# Shaping a minibinder against a Rhodanobacter DUF3887 protein

A single tryptophan lies within the binding site on this DUF3887 domain-containing protein from an unclassified Rhodanobacter. Around it, the site spreads over helices bearing lysines and arginines and onto neighbouring β-strands. The binder is a helical protein of 82 residues.

Target sequence: MSSKLLDDLDHGQYAAAGADFDTKMKVLTPERLQSFWEKLPERWGALGARDNARLVQKDGNDIVVTPLHFGDKVANAVVVCTPAGQISGFHVFLQP

Starting binder: STIRDIFDSAYMFAEFYEGPIPSADAKIFGEYMYESLRERARELGKEKELKRLAERLKKVKTKKEFMEVMRELKELLGYEED

Predicted complex (target, then binder):
């Protein structure tokens, strides 16, 4: 689920990227996802390597954390997956 | 990541939302800010205050609430944007 989301964003498939969003997440329209995703390399550097994802289980949800390399910066793409198979959270944060 | 980079990441989060902030995102963001800033807060003797603000951040529902906690975090750490 999380790797599909990131792959869709990488390939410019913003409508497909949001296909598994829950109702509240649908406020993130394909247009807004595009705007968000395109700002990351503008601010942090060209998107390069993707490191192995790790799973954290919390409050009944799967939280998938995928390190992404933007030039010399590393960020975590964080995707929250519900037991129902929907995405209830998504954001990209620079690593602490 | 520098304190500036951490706050820049936070403000991109705020730009992302025009409506209510999903509770799952708020929780993730609160954890991010705590983990990102705890070493600096410990150096200043303010780790307990940081934890309190991070717990508030996990519960924000609006951009206004989010920005208020961010302002308090900047004051706590003595971070200046200019």

All structures and outcomes here come from computation, with nothing measured in the lab. Each design is compared with the baseline, the best binder up to that point. Residues belong to the binder unless identified as the target's.

## 1. A24I

With A24I, the modelled interface improves. Ala24, in helix 2, touches only target Val80, whereas isoleucine also reaches target Lys58 and Ile63. The larger hydrophobic side chain probably fills space that a methyl group leaves empty, although the whole pose also shifts and Asp8 gains a salt bridge to target Arg43. This design becomes the baseline.

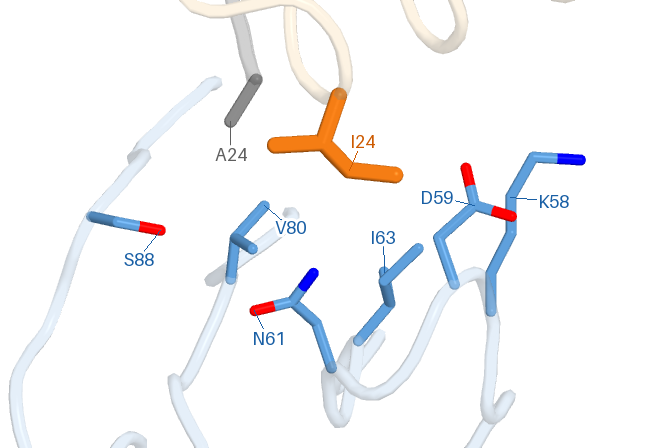
A24I near target Lys58, Ile63 and Val80, with the old side chain gray, the new one orange and target residues blue. Only one of the repeated predictions is pictured each time, with dashes for its possible hydrogen bonds; the discussion ignores those that don't recur across predictions.

## 2. F16M + Y17F + S23P

Together, F16M + Y17F + S23P are predicted to be helpful. At the end of helix 1, Met16 keeps the phenylalanine's contacts with target Leu28 and Phe36 and trades target Arg32 for Phe90. In the following loop, Tyr17 only grazes target His91, while Phe17 rests against it and target Val27. Pro23 meets target Lys24, where serine had no lasting partner. Each swap plausibly improves nonpolar packing, but their shares cannot be separated. All three are kept.

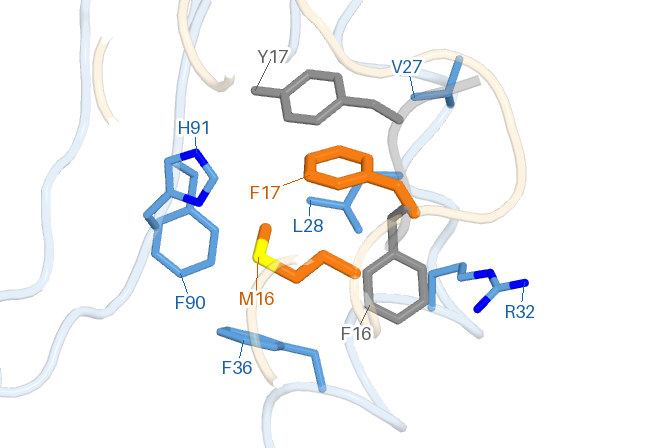
F16M and Y17F among target Val27, Leu28, Phe36, Phe90 and His91.

## 3. D25L

The modelled interface deteriorates with D25L. Asp25, in helix 2, lies against target Gly89 and hydrogen-bonds to the backbone of target Phe90. Leucine keeps the first contact, but its hydrocarbon side chain cannot form the bond, a likely cost beside a strand's polar backbone. Asp25 stays.

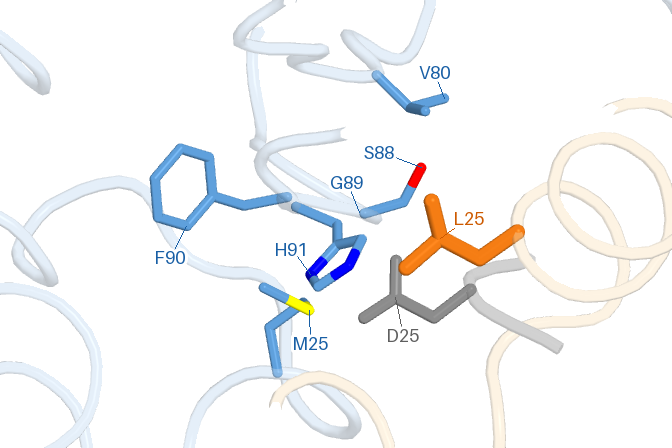
D25L beside target Gly89 and Phe90.

## 4. D8G + F13V + E15Q

D8G + F13V + E15Q is predicted to be very harmful. In helix 1, Gly8 loses the salt bridge to target Arg43, and Gln15 loses the one to target Lys39. Val13 keeps the phenylalanine's contact with target His91 and adds target Phe36 and Phe93. Removing acids that face a basic helix is a plausible cause, and glycine may also loosen the binder's helix. The baseline stands.

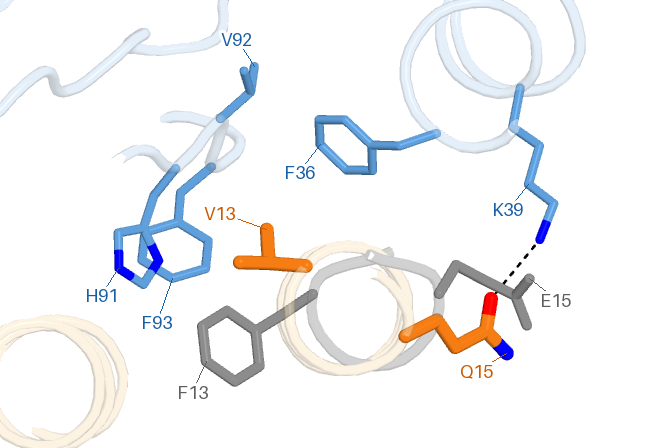
F13V and E15Q near target Phe36, Lys39, His91 and Phe93.

## 5. F13W + P23M + S36D

After F13W + P23M + S36D, the modelled interface deteriorates sharply. In the baseline, these positions touch target His91, Lys24 and Pro96, respectively. Tryptophan may be too bulky at 13, but the model cannot place this binder reliably, so the cause remains open. None of the swaps is kept.

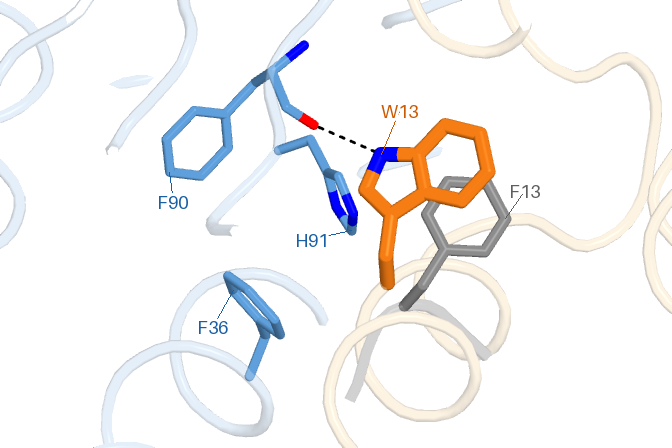
F13W near target Phe36, Phe90 and His91.

## 6. P22Q + D25Y + I28T

The combination P22Q + D25Y + I28T is predicted to do great harm. It replaces a loop proline that sits against target Lys24, Met25 and Val27, the hydrogen-bonding Asp25, and an isoleucine touching target Phe93. No trustworthy pose emerges to show which change matters, and the design is dropped.

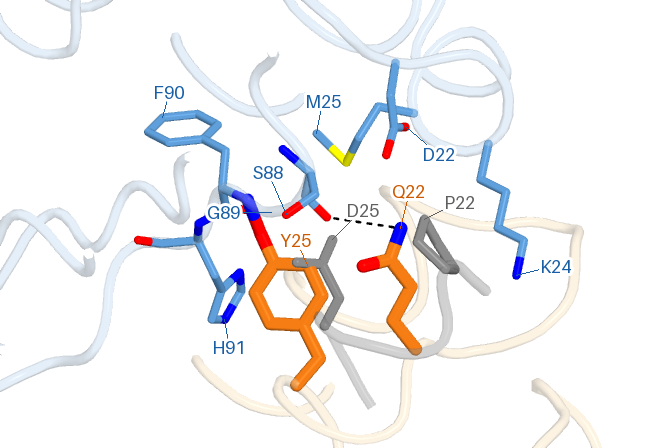
D25Y and P22Q near target Lys24, Met25, Gly89 and Phe90.

## 7. T2L + E31D + S36E

With T2L + E31D + S36E, the modelled interface deteriorates severely. Positions 2 and 36 still touch target Pro96, and the shorter acid at 31 still pairs with target Lys58. The contacts do not explain the loss. The baseline is retained.

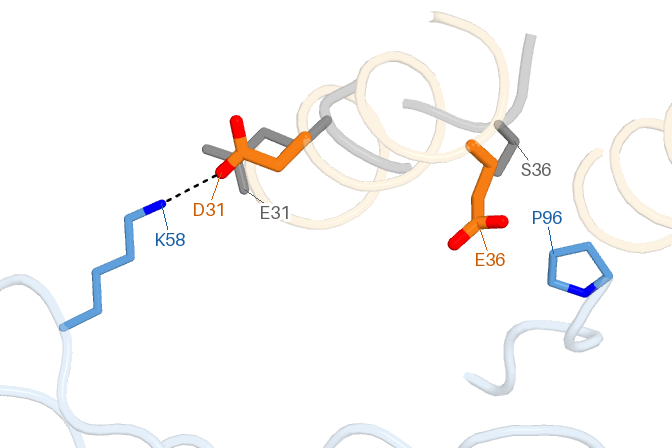
E31D and S36E with target Lys58 and Pro96.

## 8. D8M

On its own, D8M is predicted to be very harmful. Methionine gives up the salt bridge to target Arg43 and merely brushes target Trp44. Glu15 picks up a bridge to that arginine, apparently without making up the loss. This suggests that position 8 needs its negative charge, so Asp8 stays.

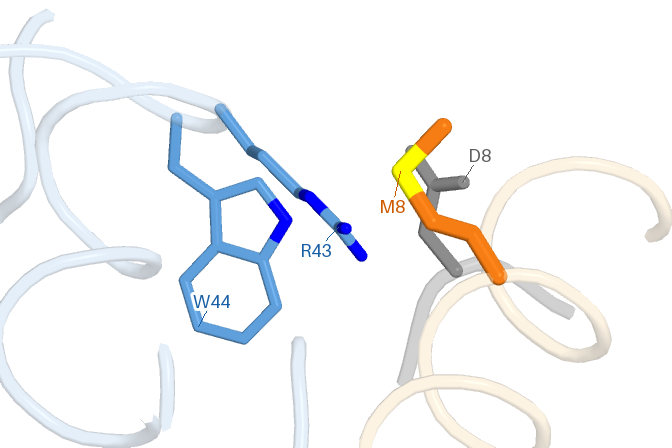
D8M beside target Arg43 and Trp44.

## 9. D8A + F17I + I28A

D8A + F17I + I28A makes the modelled interface deteriorate steeply. The swaps remove the acid facing target Arg43, the ring against target Val27 and His91, and most of the side chain touching target Phe93. The new pose is too uncertain to read. Losing Asp8 could be enough, given design 8, and the baseline holds.

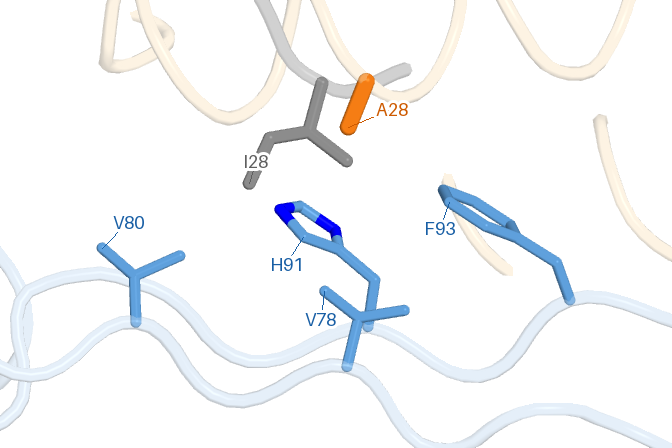
I28A near target Val78, Val80, His91 and Phe93.

## 10. E18D

E18D is predicted to be helpful. This loop position stays against target Arg32 but loses its salt bridge, while the backbone of Met16 gains a hydrogen bond to that arginine. The shorter side chain may let the main chain settle more favorably around it. Asp18 joins the baseline.

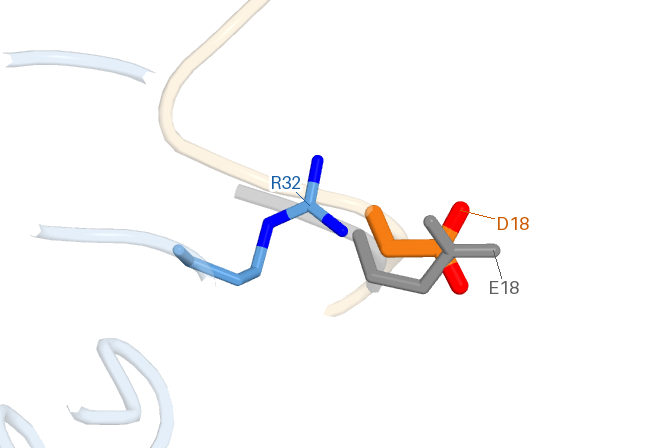
E18D beside target Arg32.

## 11. R71E

Under R71E, the modelled interface deteriorates. Neither residue at this helix 4 position has a lasting target contact. Elsewhere, Tyr11 leaves target Arg43, and Lys63 moves away from the like charge of target Arg32. Any effect of the charge reversal seems indirect, and Arg71 stays.

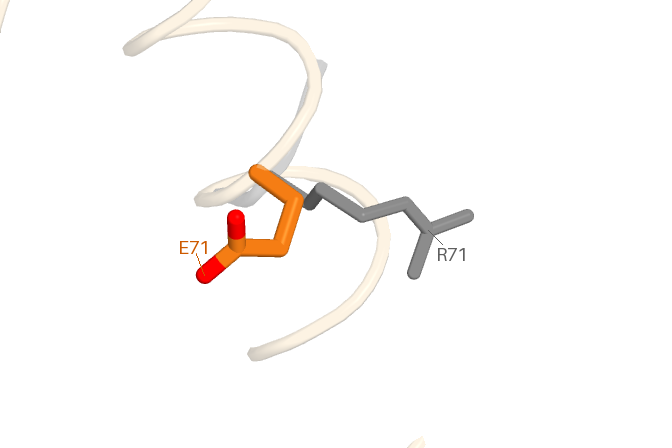
R71E, with no target residue close enough to be drawn.

## 12. Y11E + F17H + I28M

Y11E + F17H + I28M is predicted to be harmless, though no help. Glu11 lies against target Arg43 as tyrosine did, and His17 trades target Val27 for Leu28. Met28 spreads beyond target Phe93 to Val78, Val80, Gly89 and Phe90. Meanwhile, Met16 loses contacts, including its backbone bond to target Arg32, so gains and losses may cancel. The baseline is unchanged.

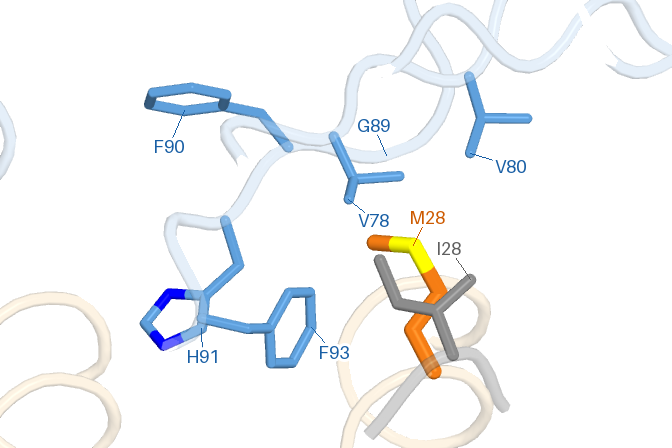
I28M among target Val78, Val80, Gly89, Phe90 and Phe93.

## 13. Y11D + I28A + L44M

The modelled interface improves with Y11D + I28A + L44M. Asp11, in helix 1, keeps the tyrosine's contact with target Arg43 and adds a salt bridge. Ala28 touches target His91 instead of Phe93, which Phe13 now meets, and the Phe17 backbone bonds to target Arg32. Position 44 stays clear of the target. The new charge pair is a plausible contributor, but no swap is tested alone. All three enter the baseline.

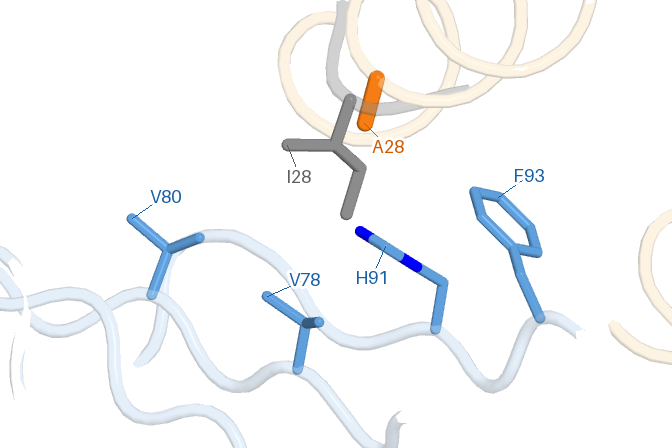
I28A beside target His91 and Phe93.

## 14. F17L

F17L is predicted to be strongly harmful. Phe17 nestles against target Val27 and Leu28 while its backbone bonds to target Arg32. Leucine loses all this and only skims the arginine. Since histidine was tolerated in design 12, a flat ring may matter more here than hydrophobicity alone. Phe17 stays.

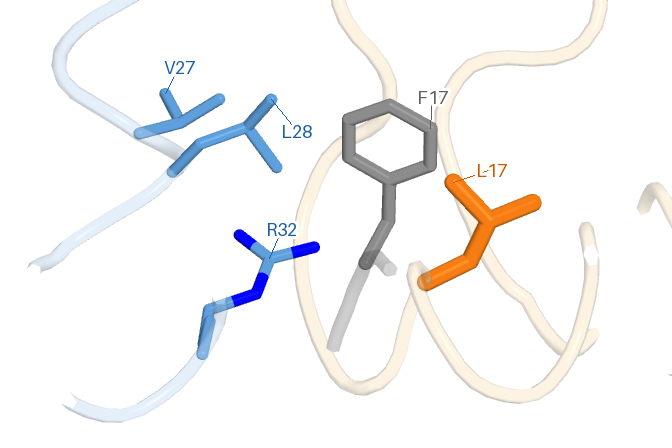
F17L near target Val27, Leu28 and Arg32.

## 15. D25Q + R52E + K63R

With D25Q + R52E + K63R, the modelled interface deteriorates. Gln25 preserves the bond to the target Phe90 backbone and extends to target Met25. Position 52 remains out of contact, and Arg63 avoids the lysine's close approach to target Arg32. However, Phe17 loses its backbone bond, and Ile24 leaves target Val80. The longer residue at 25 may displace its neighbours, though it is not isolated here. The design is set aside.

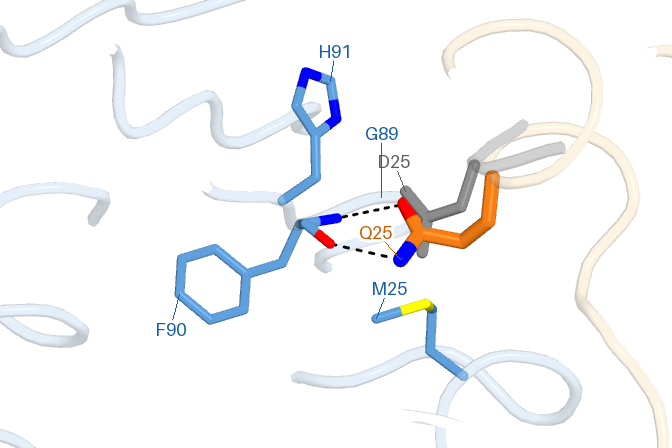
D25Q near target Met25, Gly89 and Phe90.

## 16. D25Y

By itself, D25Y is predicted to be very harmful. Tyrosine still bonds to the target Phe90 backbone but loses contact with target Gly89, and Asp11 parts from target Arg43. The hydrogen bond alone is evidently insufficient. With leucine and glutamine also faring worse, this spot seems to suit a compact acid. Asp25 remains.

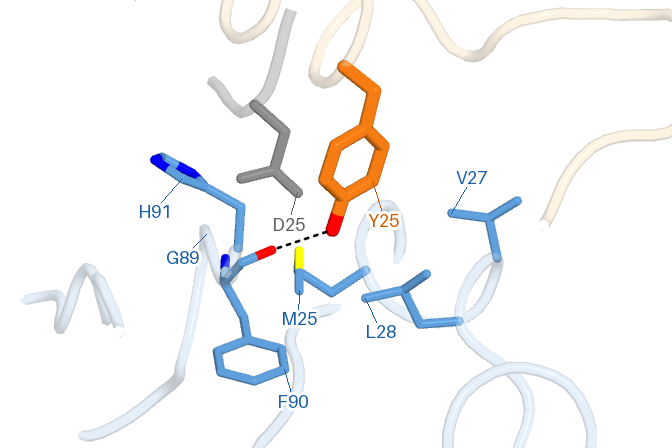
D25Y near target Gly89, Phe90 and His91.

## 17. I3V + R40Q + K63R

I3V + R40Q + K63R leaves the modelled interface about the same. Positions 3 and 40 have no lasting target contact before or after. Arg63 again avoids the like-charge approach to target Arg32, and Asp18 pairs with that arginine, but Phe17 loses its backbone bond. With no net gain, the swaps are not kept.

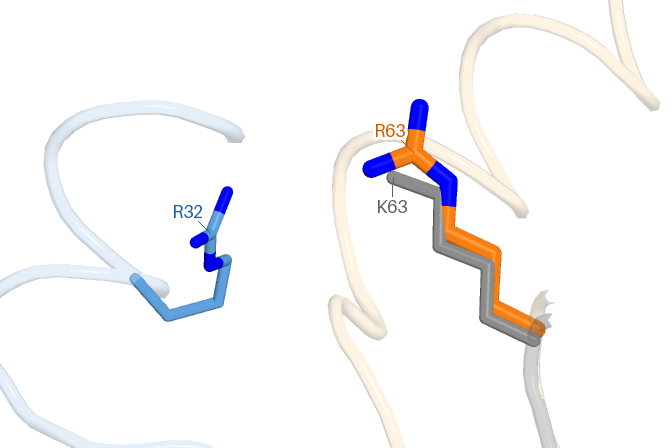
K63R near target Arg32.

## 18. E15D

The swap E15D is predicted to be harmless. Aspartate retains the salt bridge to target Lys39 and the backbone bond to target Arg32, although it no longer lies along the lysine. Charge appears to matter more than length here. The baseline keeps Glu15.

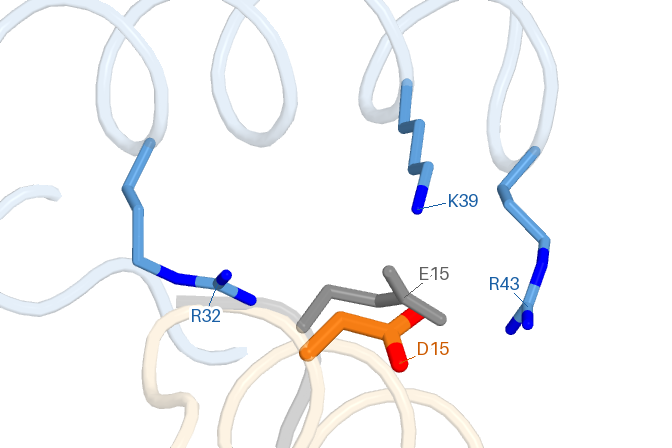
E15D near target Arg32, Lys39 and Arg43.

## 19. D18N

With D18N, the modelled interface is essentially unchanged. Asparagine rests against target Arg32 just as aspartate does, suggesting that a short side chain matters more than charge at this position. Asp18 is retained.

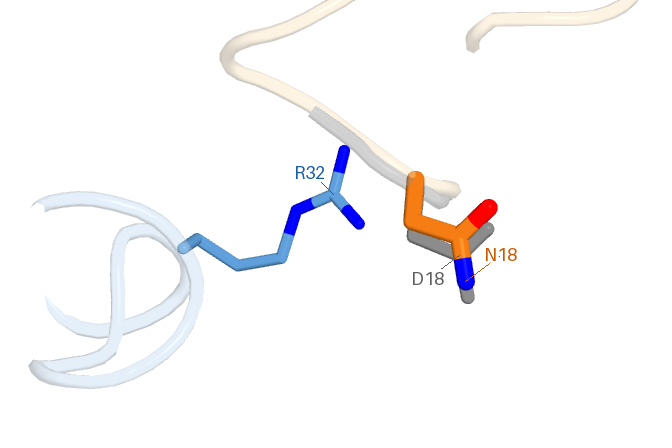
D18N beside target Arg32.

## What the target wants from a binder

The best binder is design 13, which carries Y11D + F16M + Y17F + E18D + S23P + A24I + I28A + L44M. Its modelled interface is confidently predicted and greatly improved over the start.

Final binder: STIRDIFDSADMFAEMFDGPIPPIDAKAFGEYMYESLRERAREMGKEKELKRLAERLKKVKTKKEFMEVMRELKELLGYEED

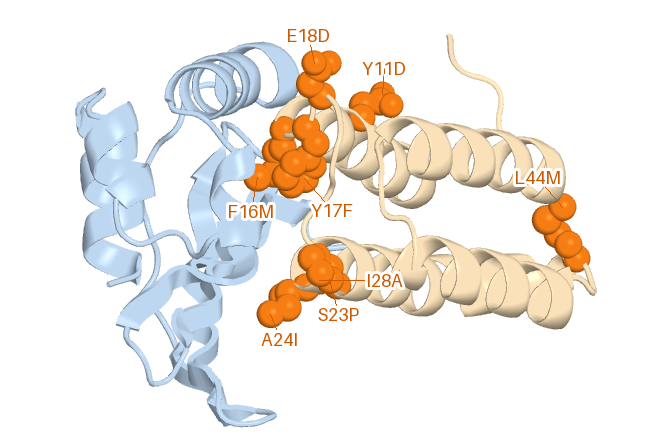
The final complex, with the target pale blue, the binder pale orange and side chains that differ from the start as orange spheres.

The predictions favor acids along helix 1, facing the target's basic residues. Asp8 and Asp11 pair with target Arg43, and either acid serves at 15 for target Lys39. Asp8 has the clearest support. Asp5, never varied, pairs with target Lys73.

Beside these charges, the models favor hydrophobic packing. Met12, also unvaried, lies among target Phe36, Leu40 and Trp44, while Met16 meets target Leu28, Phe36 and Phe90. Phe13, Phe29 and Tyr32 gather at target Phe93. Position 17 appears to need an aromatic ring by target Val27 and Leu28, and position 24 does better with isoleucine than alanine against target Val80.

Elsewhere, the predictions favor small residues: a short polar side chain at 18 beside target Arg32, and aspartate at 25 bonding to the target Phe90 backbone. Alanine is sufficient at 28. They argue against removing the charge at 8, placing leucine at 17, enlarging residue 25 or reversing the charge at 71.